Side-chain changes in a minibinder for a MerR-type protein

The target is an HTH merR-type domain-containing protein from Alphaproteobacteria.

Target sequence: MKIGAVAEALGMPSSTIRYYERVGLIEPIGRVAGRREFDEQSILTLRFLKLAQSAGFALSEIRQLLNIGFGEERQNNDWLVFLQNKRIAVKAQMEDLRHMDEMLKKFEGCNCATLSECMSGSSVK

Starting binder: SEAIRAILELFDKAEKYLDDPYLVLGVIMNAMGYLFKGMPAERLRERLREILGSDEKGDEVFEIVERIRALQ

The two are predicted to dock like this:
Amino acid sequence: MKIGAVAEALGMPSSTIRYYERVGLIEPIGRVAGRREFDEQSILTLRFLKLAQSAGFALSEIRQLLNIGFGEERQNNDWLVFLQNKRIAVKAQMEDLRHMDEMLKKFEGCNCATLSECMSGSSVK
Amino acid sequence: SEAIRAILELFDKAEKYLDDPYLVLGVIMNAMGYLFKGMPAERLRERLREILGSDEKGDEVFEIVERIRALQ
């Protein structure tokens, strides 16, 4: 299936598909007359990339997801370990945001918290 | 075309049954493990039943993945 047809079927720009190929997240099955051809594996992978990015995963994390082993004795890169690590990272971000919220509440109480200049990085005196 | 429809149906069904995008990703990851990375079919069926919380729903999704496999 040619890149233009894939882009239309998935609602994804052809430039995005070329970018994923360039960074090694997908690979066309070959070229016919110099044009990229994609199979069902590539189409499923592309739709997965769209879902995972919309869910907030970075490309490096998506690469890890794609490399999870599923053989009979697979224990490395287990889905559960990946989820636990992602939760740890998300909780750290929530803590940073919670701290910022607490600081903003203090600025609201000091009269300058309603001024855009306090928020623009002007020195608090 | 027929394979593309089955792939899109897999995503649509998983999203319909699950309101958590991380659980939907789990369904798709296990399907990819079966289709492309050597996961045994019995393992996929068990994991889909667990993620979807229903043997009926898990088996329905398993059959969609089997249609994708058959079209390869």

Every structure and binding outcome here is computed rather than measured.

Binder Leu25 rests against target Phe48, Leu51, Ala52 and Phe57, while binder Asn30 grazes target Phe70 and binder Arg43 has no lasting contact. Does Leu25→Tyr + Asn30→Ser + Arg43→Glu raise, lower or preserve binding? It sharply lowers predicted binding, and no reliable complex emerges. Tyrosine may be too large and polar for that greasy patch, though the changes are not separated.

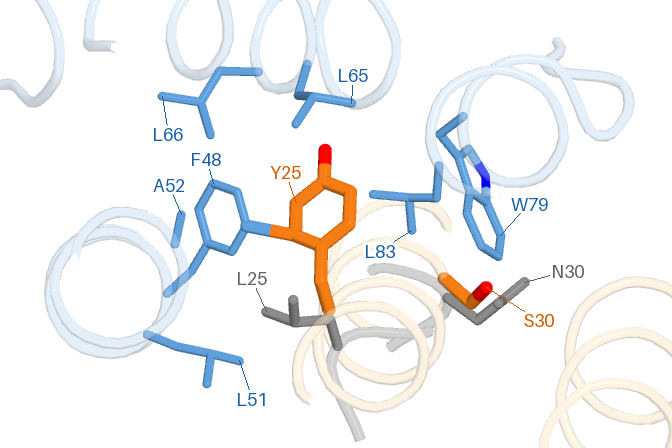
Leu25→Tyr + Asn30→Ser near target Phe48, Leu51 and Trp79, with old side chains gray, new ones orange and target residues blue. The close-ups each come from a single predicted structure, whose polar contacts are dashed; the text counts only contacts that most of the models share.

Binder Arg47, in helix 3, just brushes target Phe70. What happens with Arg47→Lys? Predicted binding decreases, and the binder's placement becomes uncertain. So faint a contact does not explain the loss.

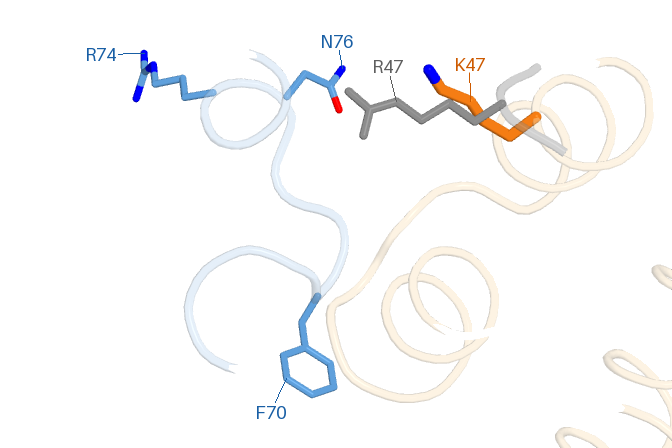
Arg47→Lys beside target Phe70, Arg74 and Asn76.

Binder Ile7 touches target Glu40 and Leu44. Binder Asn30 and Lys37 lie by target Phe70, the lysine also hydrogen-bonding to the target's Leu66 backbone. Would Ile7→Ser + Asn30→Leu + Lys37→Phe disrupt binding? No, predicted binding looks undisturbed, and the starting design stays. In a different pose, the serine keeps target Leu44, the leucine finds no steady partner, and the phenylalanine meets target Ile68, Asn76 and Trp79, perhaps offsetting the losses.

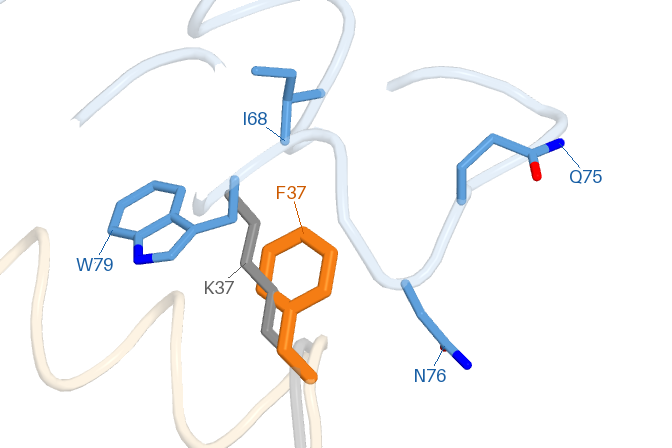
Lys37→Phe near target Ile68, Asn76 and Trp79, with the old binder laid onto the new pose.

Binder Glu15 forms a salt bridge with target Arg47, binder Met29 contacts target Phe48, Leu65, Ile68, Phe70 and Trp79, and binder Lys37 reaches target Leu66 and Phe70. Does Glu15→Arg + Met29→Phe + Lys37→Leu outperform the running best? No, it is predicted to underperform, with no dependable pose. Charge repulsion and a lost hydrogen bond could both contribute.

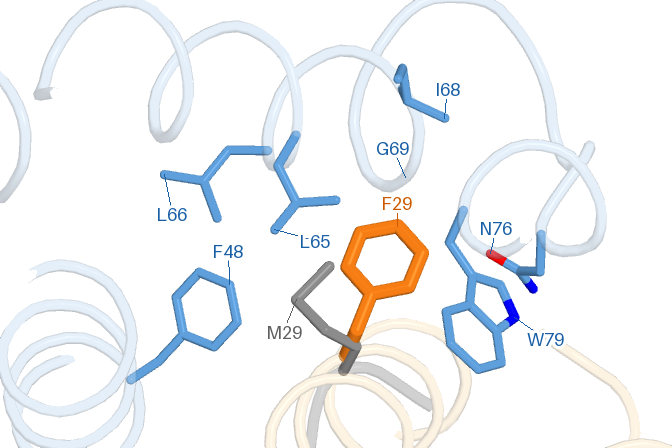
Met29→Phe among target Phe48, Leu65 and Trp79.

Binder Phe11, in helix 1, lies against target Arg47, Phe48 and Leu51. Does Phe11→Trp make a better binder? No, a far worse one is predicted, without a settled position on the target. The larger ring system probably does not fit.

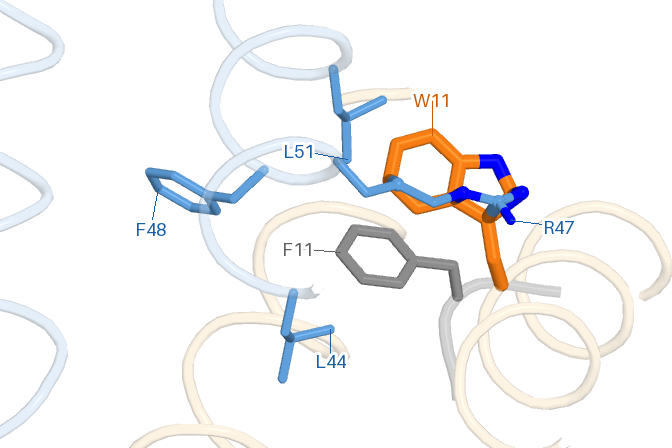
Phe11→Trp against target Arg47, Phe48 and Leu51.

Binder Gly33, in helix 2, scarcely reaches target Phe70. Does Gly33→Phe raise, lower or preserve binding? It raises predicted binding and becomes the running best. The ring meets target Gly69, Phe70 and Arg74, and binder Met32 and Phe36 also gain target Phe70. Covering this region apparently outweighs binder Met29 losing target Ile68 and Phe70, and binder Lys37 losing its bond to target Leu66.

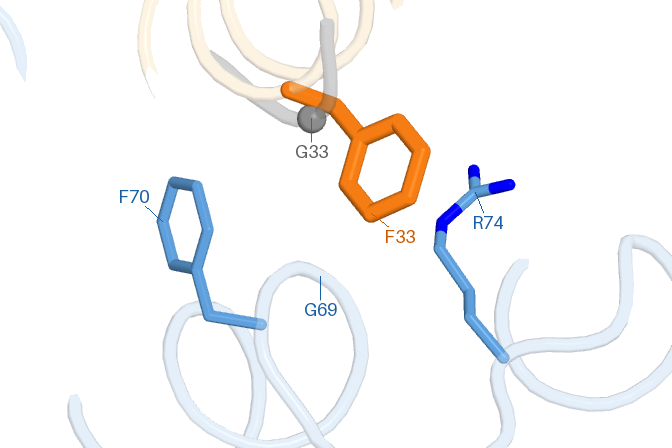
Gly33→Phe beside target Gly69, Phe70 and Arg74.

Binder Leu8 skims target Ala9, Leu10 and Arg47, the binder's own Leu10 has no steady contact, and its Leu25 fills the patch around target Phe48. What happens with Leu8→Phe + Leu10→Glu + Leu25→Met? Predicted binding decreases steeply, leaving no trustworthy pose. Losing leucine's branched shape at binder position 25 is one possible cause.

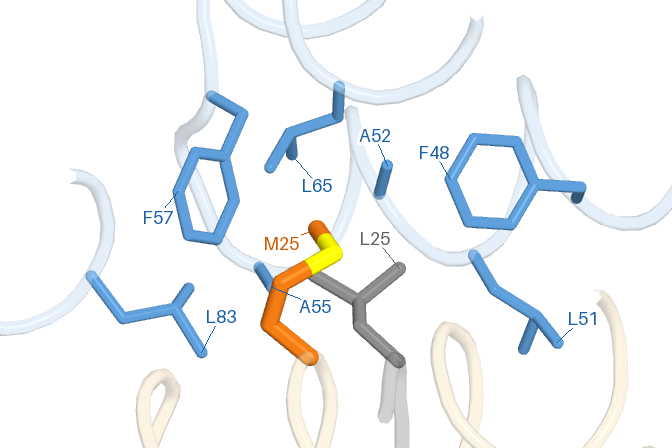
Leu25→Met among target Phe48, Leu51 and Phe57.

Binder Tyr22 hydrogen-bonds to the target's Ala55 backbone and touches its Phe57 and Leu83. Binder Leu25 shares target Phe57, and binder Gly26 grazes target Trp79. Would Tyr22→Phe + Leu25→Trp + Gly26→Leu disrupt binding? Yes, modelled binding is severely disrupted, and no clear complex forms. The bonding hydroxyl is gone, and the added bulk may crowd the interface.

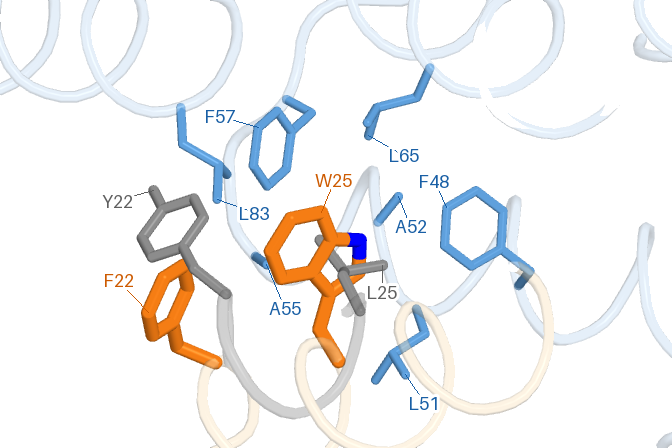
Tyr22→Phe + Leu25→Trp near target Ala55, Phe57 and Leu83.

Binder Met29, in helix 2, now touches target Phe48 and Leu65. Does Met29→Trp outperform the running best? Yes, it is predicted to, and the change is kept. Tryptophan retains both partners and adds target Gly69 and Trp79, suggesting a hydrophobic hollow with room for a broad ring.

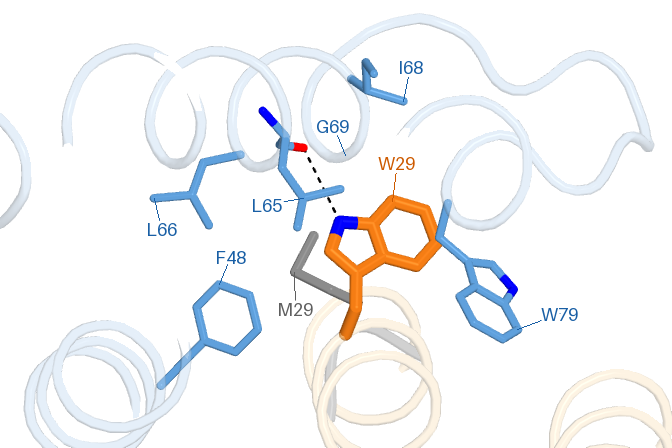
Met29→Trp among target Phe48, Leu65, Gly69 and Trp79.

Binder Lys37, in a loop, now touches target Phe70 and hydrogen-bonds to the backbone of target Phe70 and Gly71. Does Lys37→Tyr make a better binder? No, the prediction is about the same, so lysine stays. Tyrosine keeps the interactions with target Phe70 and trades target Gly71 for Arg74, apparently an even exchange.

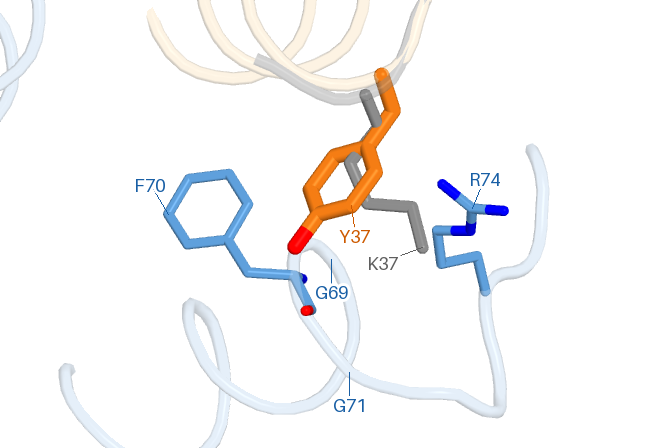
Lys37→Tyr beside target Phe70, Gly71 and Arg74.

Binder Gly26 sits just within reach of target Trp79. Does Gly26→Phe raise, lower or preserve binding? It preserves predicted binding and is not kept. The ring settles against target Trp79 while binder Ile51 loses that contact, so one may simply replace the other.

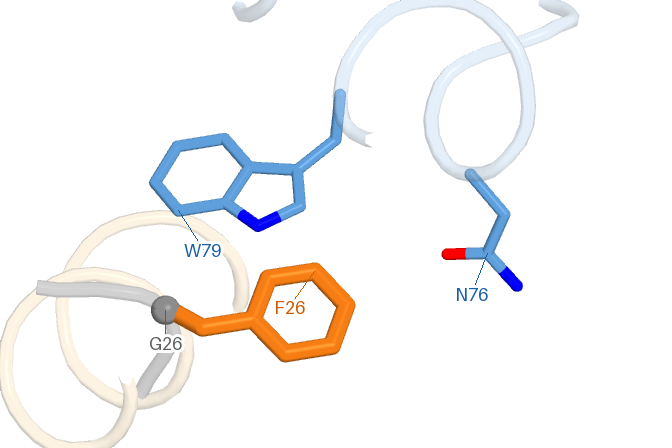
Gly26→Phe near target Asn76 and Trp79.

Binder Val24, in helix 2, leans on target Leu51. What happens with Val24→Ser? Predicted binding decreases. The small, polar serine hardly reaches that leucine, and the lost hydrophobic packing seems to outweigh gains elsewhere, such as binder Pro21 meeting target Ala55.

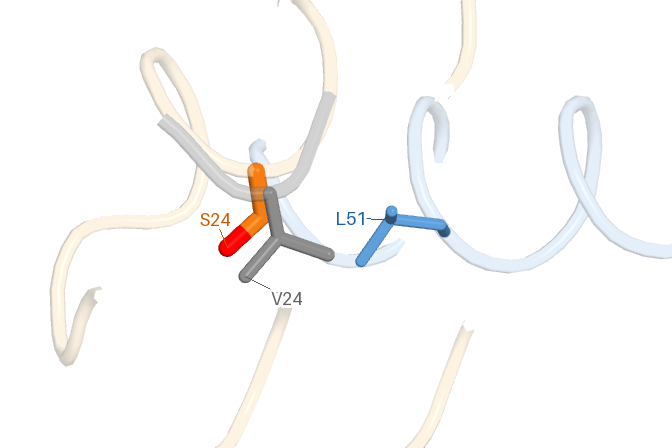
Val24→Ser beside target Leu51.

Binder Val24 touches target Leu51, binder Phe36 touches target Gln41, Leu44 and Phe70, and binder Lys37 bonds to target Phe70 and Gly71. Would Val24→Met + Phe36→Tyr + Lys37→Tyr disrupt binding? No, computed binding holds level, and the running best stands. Methionine keeps target Leu51, consistent with a preference for hydrophobic side chains there. Binder Tyr36 loses target Phe70, while binder Tyr37 lies against target Gly69 and Phe70.

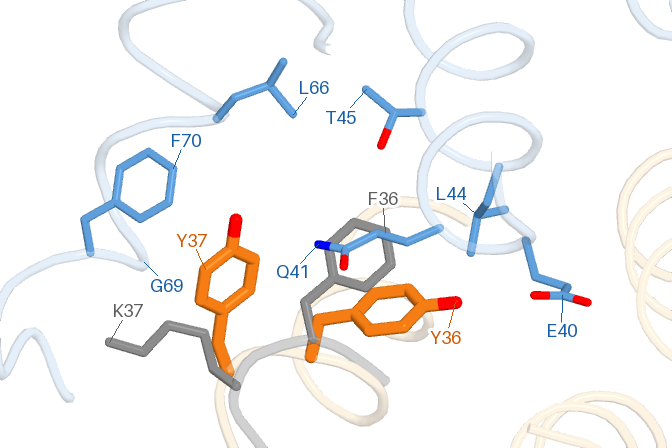
Phe36→Tyr + Lys37→Tyr near target Gln41, Leu44, Gly69 and Phe70.

Binder Phe33 now touches target Gly69, binder Phe36 still meets target Gln41, Leu44 and Phe70, and the binder's loop residue Met39 has no steady partner. Does Phe33→Gly + Phe36→Tyr + Met39→Trp outperform the running best? Yes, predicted binding improves, and all three changes carry forward. The glycine loses contact, the tyrosine keeps target Gln41, and the tryptophan hydrogen-bonds to the target's Gly69 backbone. Binder Tyr22 and Leu25 also gain target Trp79. Tryptophan may take over the removed ring's hold on the target loop, but no change can be credited alone.

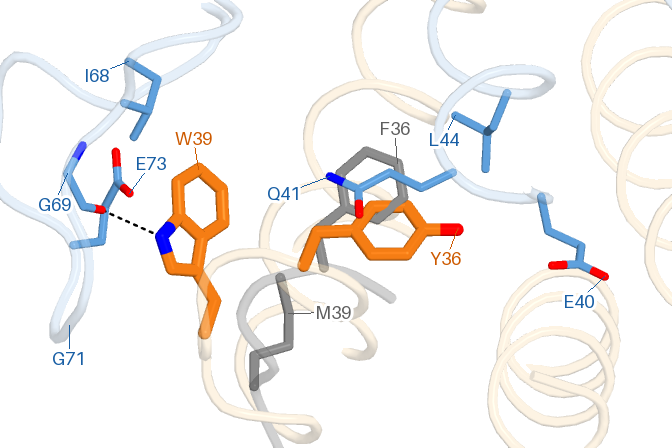
Phe36→Tyr + Met39→Trp near target Gln41, Leu44 and Gly69.

Binder Ile7, in helix 1, sits against target Glu40 and Leu44. Does Ile7→Met make a better binder? No, a much worse one is predicted. Methionine keeps only target Leu44, and binder Ala3 also loses target Glu40. Farther off, binder Trp29 swaps its hydrogen bond from target Leu65 to Gly71, and binder Tyr22 loses its bond to target Trp79. The longer side chain may shift how the whole binder sits.

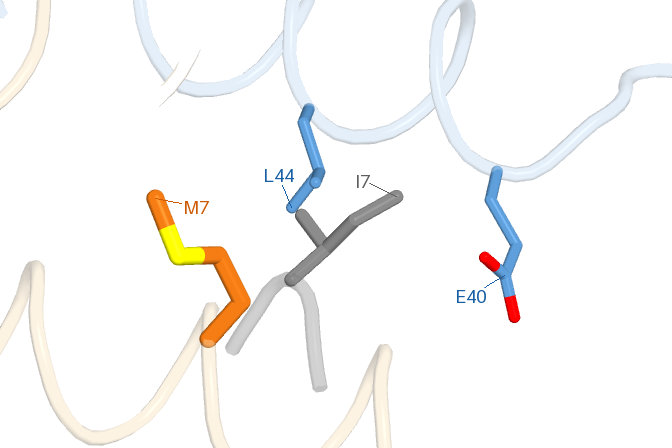
Ile7→Met beside target Glu40 and Leu44.

Binder Leu8 brushes target Ala9 and Leu10, while binder Ile28 and Met32 touch target Phe48, the methionine also reaching target Leu44. Does Leu8→Lys + Ile28→Pro + Met32→Tyr raise, lower or preserve binding? It preserves predicted binding and is not adopted. Lysine meets target Arg47, proline keeps target Phe48 despite its tendency to bend helices, and tyrosine hydrogen-bonds to target Gln41 and touches target Leu44 and Leu66. These gains may balance the loss of binder Glu15's salt bridge and binder Val24's packing.

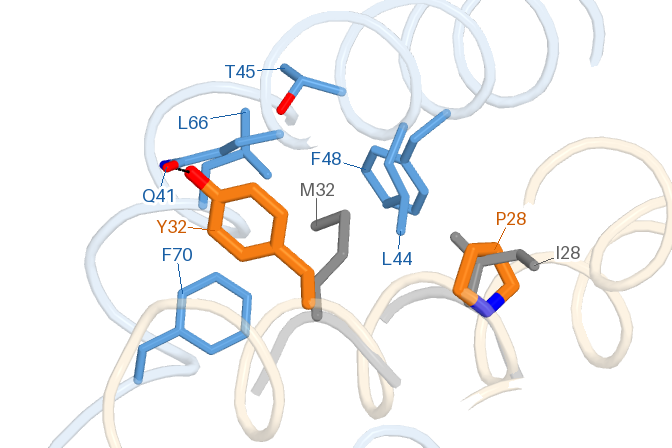
Ile28→Pro + Met32→Tyr near target Gln41, Leu44, Phe48 and Leu66.

Binder Arg43, in helix 3, now hydrogen-bonds to the target's Asn77 backbone. Would Arg43→Lys disrupt binding? No, modelled binding looks undisturbed, and arginine stays. Lysine only grazes that asparagine, so the bond probably contributes little.

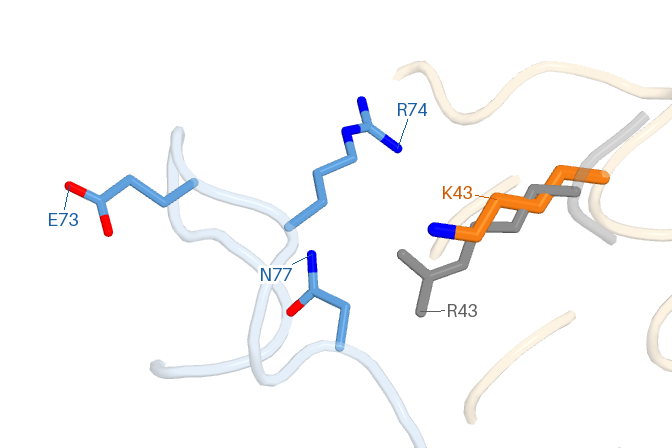
Arg43→Lys near target Glu73, Arg74 and Asn77.

The best design overall carries Met29→Trp + Phe36→Tyr + Met39→Trp. It is predicted to bind far better than the start, with a confidently modelled interface.

Final binder: SEAIRAILELFDKAEKYLDDPYLVLGVIWNAMGYLYKGWPAERLRERLREILGSDEKGDEVFEIVERIRALQ

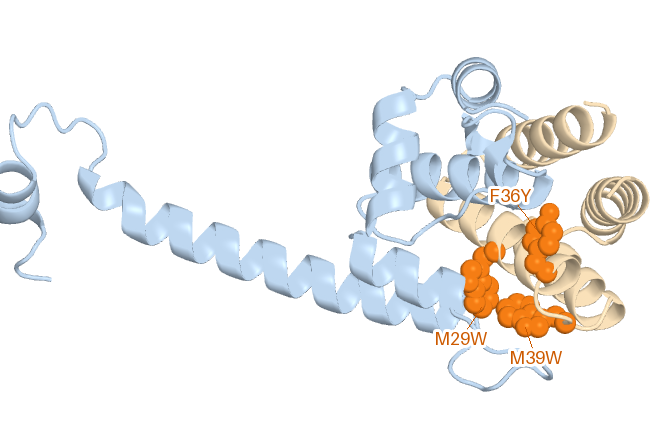
The final complex, with the target pale blue, the binder pale orange and side chains that differ from the start as orange spheres.

The predictions favor a hydrophobic binder face over target Leu44, Phe48, Leu51, Phe57 and Trp79. On the binder, that means Ile7, Phe11 and Leu25, a nonpolar residue at 24 and a broad tryptophan at 29, supported by the more tolerant positions 28 and 32. Around this core, binder Glu15 pairs with target Arg47, binder Tyr22 bonds to target Ala55, and a binder aromatic at 36 meets target Gln41. They also favor an aromatic reaching the target's Gly69 loop, either binder Phe33 or binder Trp39 together with Gly33 and Tyr36.

In the binder, the predictions argue against methionine at 7, tryptophan at 11, serine at 24 and, for unclear reasons, lysine at 47. Every variant replacing Leu25 fares far worse, though always with other changes alongside. Aromatics at 26 or 37 bring no predicted gain, so added bulk appears useful only at particular sites.